Client: My target is an acyl carrier protein from Actinomycetes. Where does the minibinder sit on it?

Consultant: On a mostly helical surface, where hydrophobic side chains are bordered by acidic ones. Every structure and binding verdict here comes from computation, not experiment.

Client: The target sequence is: MNSSQAVPTATTPEAAFEEAVFEEVGGMLHAVLGEYGGVVDAGITMDTRFHDDLDLESIDLVTLGGHLQARYGELVNFAEYLAGLGLEEIIDLTVGQLVEHITGCLRAAEER

The 64-residue starting binder is: SWQEVFDETVSENSDFFSQDPFAVEIFRKAFIVEVKGLSSEEAERRARRIKRRVKRYLAKLAAQ

The two are predicted to dock like this:
Amino acid sequence: MNSSQAVPTATTPEAAFEEAVFEEVGGMLHAVLGEYGGVVDAGITMDTRFHDDLDLESIDLVTLGGHLQARYGELVNFAEYLAGLGLEEIIDLTVGQLVEHITGCLRAAEER
Amino acid sequence: SWQEVFDETVSENSDFFSQDPFAVEIFRKAFIVEVKGLSSEEAERRARRIKRRVKRYLAKLAAQ
């Protein structure tokens, strides 16, 4: 019997990996929002929307892209990700969608 | 117009925007989202606010 089955607890590699990415993205978002002297007390979750909930403006997304590039390098290309989305998809974009994309990119790189 | 303000923002800060070929593309898409559905007057006011934020952010970054 192969032991590749993931446990849904703290030992679940997929859940732990996604949670770590979420925490890093959350930290980047706090840094981006805090640089403008704004309050970042909304509580960031996977359902948090960048535009409607965090009031992120255009330069904030560019800045977030820079943080992502510095952290994940060539494994994650935020600009390319956004380039593939339509305007309405960007309006509705959530933290969770970004986290899932990053997680997928990193897992794909690991499997190579 | 907001388009003119967008173009001014990119050109006046080309040092920043030229570092990544996708930076202008990200900025444009996010900028359009911000002005979508606004009147021409409101869109221009929002665009001038964005321009000021870009200048403030870049000045802060240069000071670090």

Binder A23, in helix 3, only grazes target V62. Would you tag the A23→L variant as better, worse or a tie?

Consultant: A predicted tie. The variant has no reliably modelled pose, so contacts cannot explain it. The start remains the incumbent, the best design so far, on which each new mutation is made.

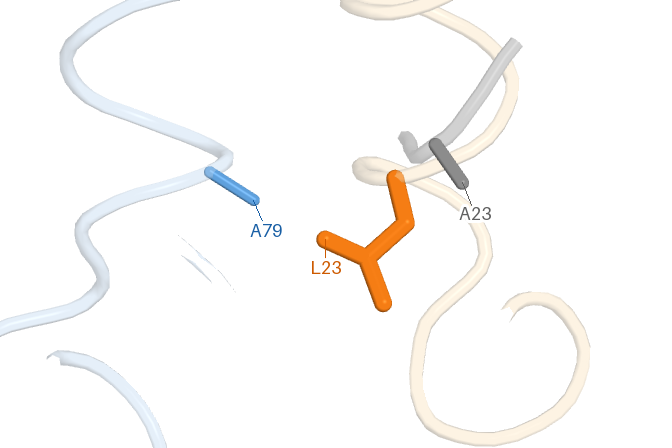
Binder A23→L near target A79, with the old side chain gray, the new one orange and target residues blue. Only one of the repeated predictions is pictured each time, with dashes for its possible hydrogen bonds; the discussion ignores those that don't recur across predictions.

Client: Binder K60, in helix 4, hydrogen-bonds to the backbone of target E35. Is K60→T harmful or helpful?

Consultant: Neither, the prediction suggests, so K60 stays. Threonine makes no lasting target contact, while binder I26 picks up target F78. The lysine's hydrogen bond probably adds little.

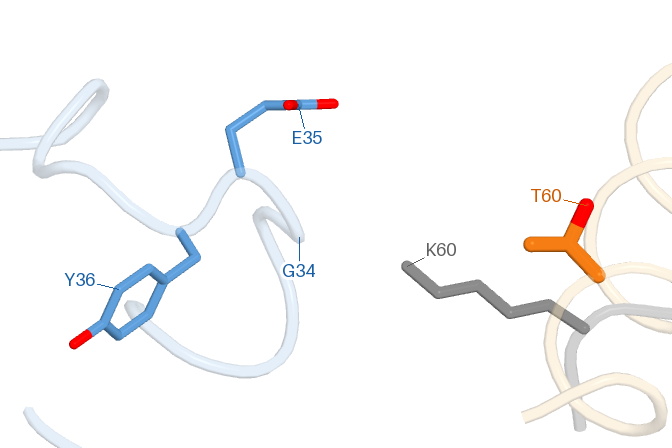
Binder K60→T beside target G34, E35 and Y36.

Client: Binder I26, in helix 3, rests against target L61, V62, A79 and L82. Does the I26→A variant hold onto the target as well as before?

Consultant: Yes, and it is predicted to hold far better, becoming the incumbent. Alanine keeps only target A79 and L82. Elsewhere, binder D20 gains a hydrogen bond to target N77, and binder E25 and K36 reach target A83 and I91 respectively, though a few other contacts go. Isoleucine may be too bulky here for the helix to settle against the target.

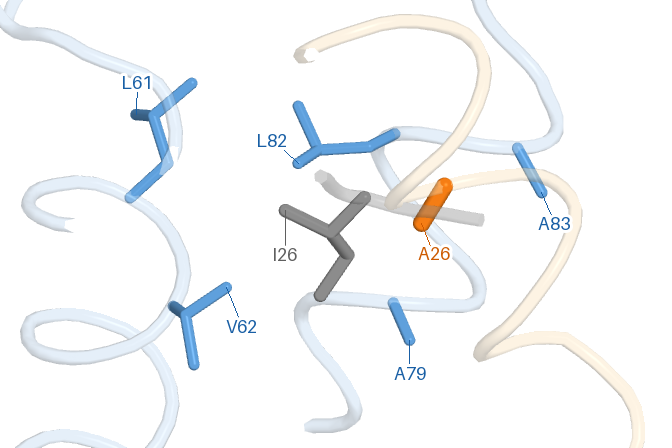
Binder I26→A among target L61, V62, A79, L82 and A83.

Client: Binder Y57, in helix 4, lies across target I59, V62 and T63. Is Y57→L favourable or unfavourable for binding?

Consultant: Strongly unfavourable, as computed. Leucine keeps target I59 and T63 but misses V62, and binder K36 loses target I91. The broad aromatic ring probably covers this patch in a way the shorter leucine cannot.

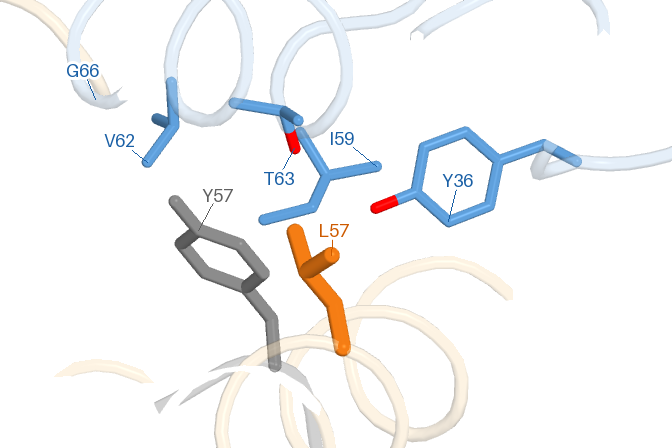
Binder Y57→L facing target I59, V62 and T63.

Client: Binder F22, in helix 3, covers target A79, E80 and A83. Is the F22→S variant better, worse or tied?

Consultant: Worse, by prediction. Serine still meets target A79 and E80 but loses A83. The target's small alanines likely offer a flat, nonpolar surface that suits a ring more than a short polar group.

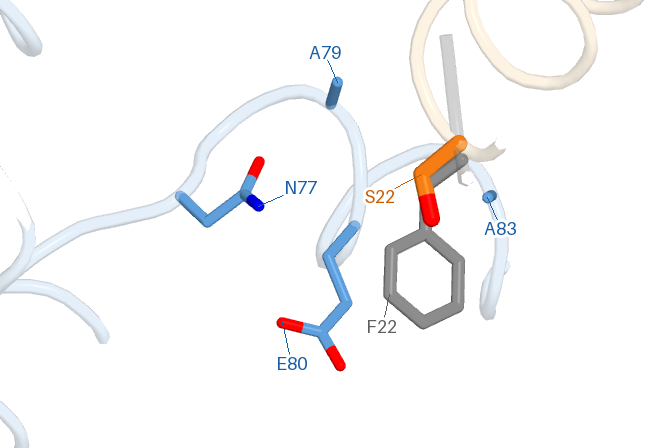
Binder F22→S near target A79, E80 and A83.

Client: Binder D20, in a loop, hydrogen-bonds to target N77. Does D20→E help or harm?

Consultant: Apparently neither, in the model. Glutamate preserves the bond and adds contact with target A79, while new contacts form elsewhere with target E57 and S58. Either acid seems adequate, and the extra contacts bring no clear benefit, so the incumbent keeps D20.

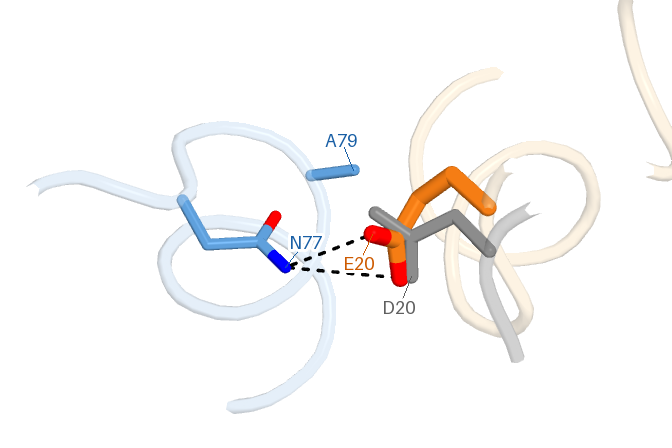
Binder D20→E beside target N77 and A79.

Client: In helix 3, binder E25 touches target A83. Binder E34 lies against the like-charged target E57 and hydrogen-bonds to target S58, including its backbone. With E25→W and E34→L together, does the binder hold on as well?

Consultant: No, it is expected to hold far less well, and no dependable pose emerges. A leucine side chain cannot hydrogen-bond to target S58, which is one plausible cause, but the bulky tryptophan could also be responsible. Neither mutation is kept.

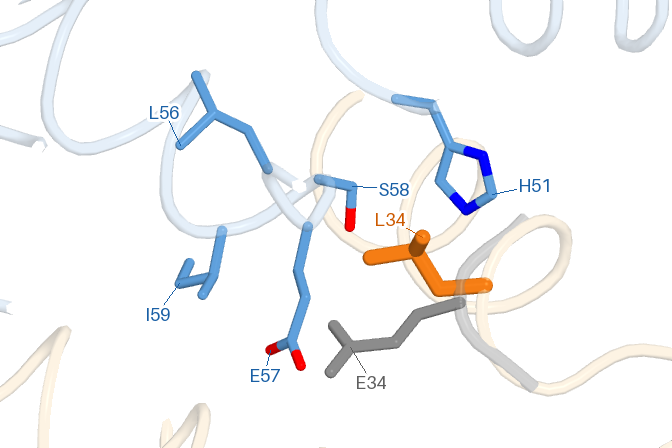
Binder E34→L with target H51, E57 and S58.

Client: Back to binder F22, over target A79, E80 and A83. State whether F22→G is favourable or unfavourable.

Consultant: Very unfavourable for predicted binding. Glycine only brushes target A79 and A83. The penalty exceeds serine's, which fits a need for side-chain coverage here, and glycine's flexibility may also weaken the helix.

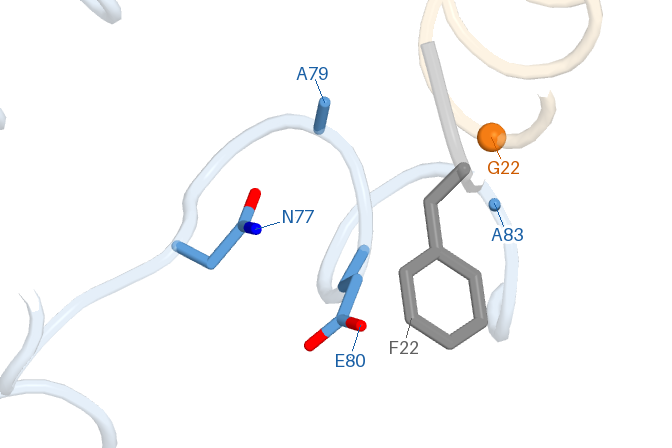
Binder F22→G opposite target A79, E80 and A83.

Client: Binder F27, in helix 3, leans on target V62. Which tag fits F27→W: better, worse or tie?

Consultant: Worse, as modelled. Tryptophan keeps target V62 and adds packing and a hydrogen bond with target S58. Those gains don't explain the decline, though the larger ring may fit awkwardly.

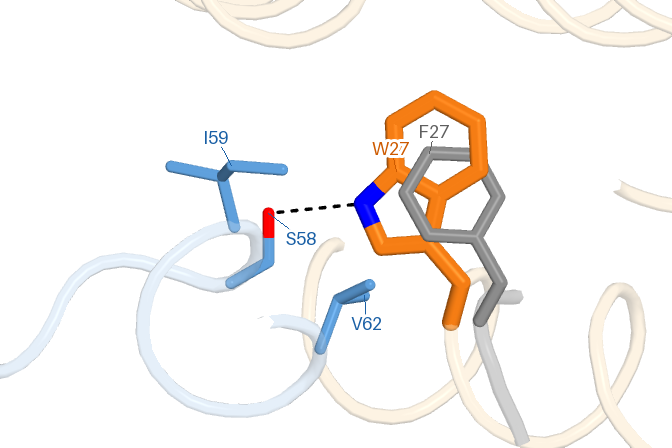
Binder F27→W against target S58, I59 and V62.

Client: In the incumbent carrying A26, binder A23 just skims target A79. Is A23→L harmful or helpful in this setting?

Consultant: Helpful, the prediction indicates, and L23 joins A26 in the new incumbent. Leucine itself still only skims target A79. Farther away, binder R46 gains a salt bridge to target E57, and binder R49 and I50 settle against that same glutamate, while binder Y57 loses target V62. The benefit looks indirect. Since the same mutation ties alongside binder I26, its value seems to depend on the smaller neighbour.

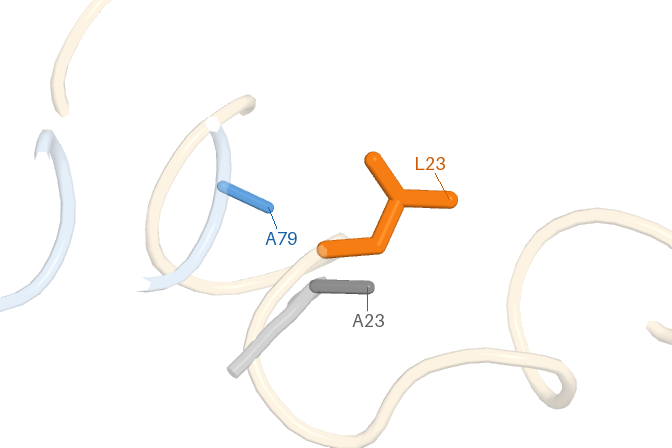
Binder A23→L next to target A79.

Client: Binder V54, in helix 4, contacts target I59. Does the V54→M variant keep as good a grip?

Consultant: Yes, about as good in the model. Methionine keeps target I59 and extends to V62. There appears to be room for a longer hydrophobic side chain but no reward for it, so V54 stays.

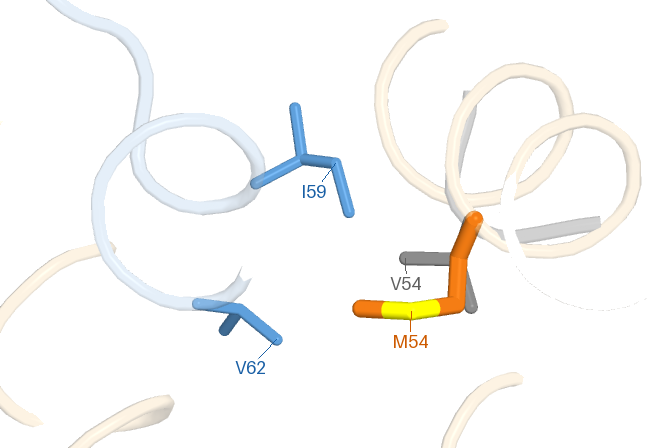
Binder V54→M near target I59 and V62.

Client: Binder F22 sits on target A79, E80 and A83, and binder E25 also meets target A83. Is combining F22→G with E25→K favourable or unfavourable?

Consultant: Unfavourable, by computation. Glycine hardly reaches target A79 and A83, and lysine only grazes A83. Losing the ring is a likely cause, given the other variants at binder position 22. With paired mutations and a different incumbent, lysine's own effect is unclear.

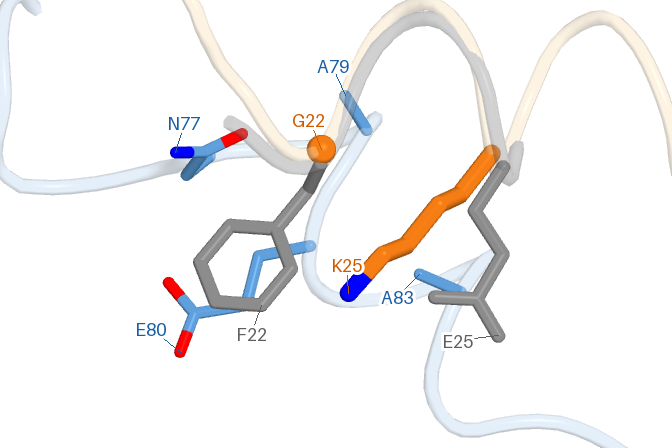
Binder F22→G and E25→K with target A79, E80 and A83.

Client: Binder F27 now touches both target S58 and V62. How would you label F27→Q: better, worse or tie?

Consultant: The predicted label is worse. Glutamine retains both contacts and hydrogen-bonds to target S58, but binder R46 loses its salt bridge to target E57, and binder Y57 loses target I59. A polar amide is probably a poorer partner for valine than a phenyl ring is.

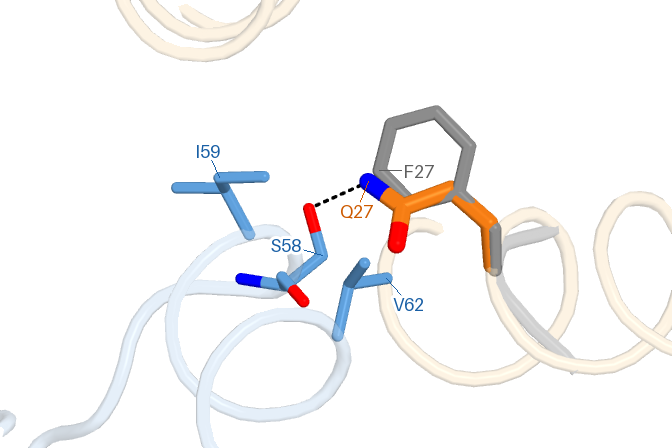
Binder F27→Q beside target S58, I59 and V62.

Client: Binder A30, in helix 3, nestles against target S58. Is A30→E helpful or harmful?

Consultant: Very harmful, it appears from the prediction. Glutamate keeps target S58, reaches L61 and L82, and hydrogen-bonds to target H51, while the bridge from binder R46 to target E57 disappears. Burying a charge among leucines likely costs much more than the hydrogen bond returns.

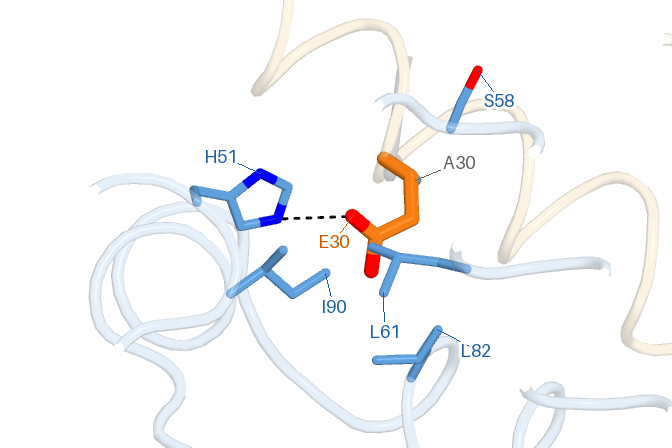
Binder A30→E among target H51, S58, L61 and L82.

Client: Take binder F27 again, against target S58 and V62. Does the F27→Y variant hold on as well as the incumbent?

Consultant: No, its modelled hold is far weaker. Tyrosine touches the same residues, so the contacts offer no explanation. Its added hydroxyl may be crowded, or shielded from water without a bonding partner.

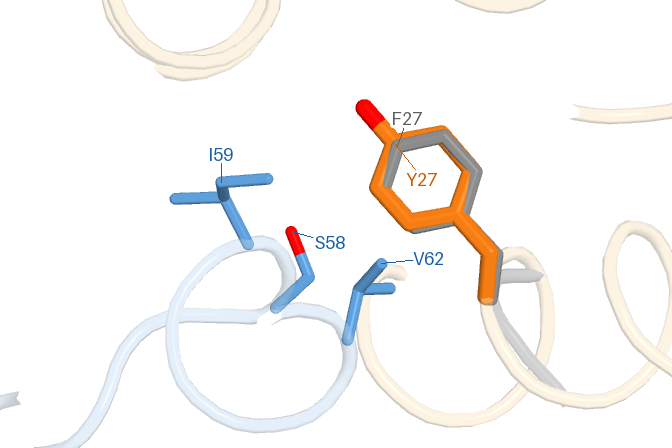
Binder F27→Y facing target S58, I59 and V62.

Client: Binder E34 hydrogen-bonds to target S58 but sits near the negative charge of target E57. Binder L58, in helix 4, has no persistent target contact. Are E34→D and L58→V together favourable or unfavourable?

Consultant: Favourable for predicted binding, and both enter the incumbent. Aspartate keeps the hydrogen bonds and rests against target E57 and S58 without the close approach of like charges. Binder V58 still makes no lasting contact. Binder Y57 regains target V62, while binder R49 loses its packing against target E57. The shorter acid may ease repulsion, but neither mutation is seen alone, so the credit cannot be assigned.

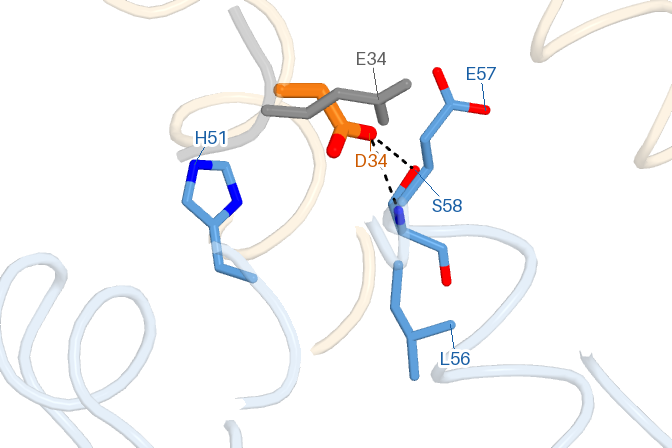
Binder E34→D with target H51, L56, E57 and S58.

Client: Which design ranks best overall?

Consultant: The one carrying A23→L, I26→A, E34→D and L58→V. It is predicted to bind far better than the start, with a confidently modelled interface. Its sequence is: SWQEVFDETVSENSDFFSQDPFLVEAFRKAFIVDVKGLSSEEAERRARRIKRRVKRYVAKLAAQ

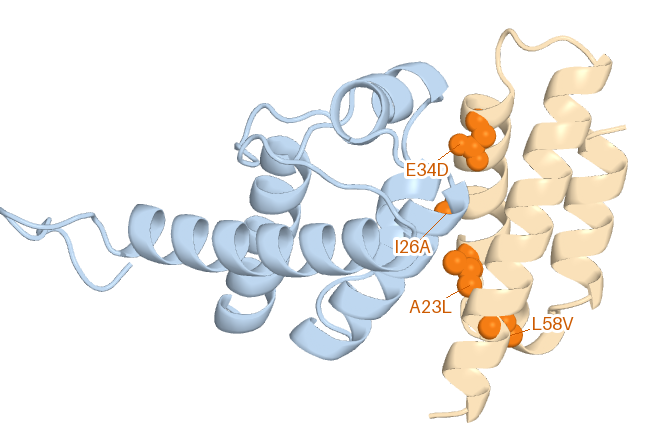
The whole final complex, with the target pale blue, the binder pale orange and the side chains that differ from the start as orange spheres.

Client: So what does this target want from a binder?

Consultant: The predictions favour a close-fitting helix 3, with alanine at binder position 26 against target A79 and L82, and at binder position 30 against target S58. They favour phenylalanine at binder position 22, over target A79, E80 and A83, and at binder position 27, against target S58 and V62. Binder L23 helps alongside A26. At binder position 34, they support an acid that hydrogen-bonds to target S58, with aspartate ranking higher when paired with binder V58.

On helix 4, they favour binder Y57 across target I59, V62 and T63, while binder positions 54 and 60 tolerate some change, as does loop position 20. In the final model, binder R46, R49 and R53 form salt bridges with target E57, and binder K29, I32 and V33 cover the patch around target L87, I90 and I91, though no variant tests those roles.

The predictions argue against bulk at binder position 26, glutamate at 30, tiny residues at 22, larger or more polar ones at 27, leucine at 57, and W25 paired with L34. Extra contacts alone are a poor guide, and what seems to matter is that each side chain's size and polarity suit the surface it meets.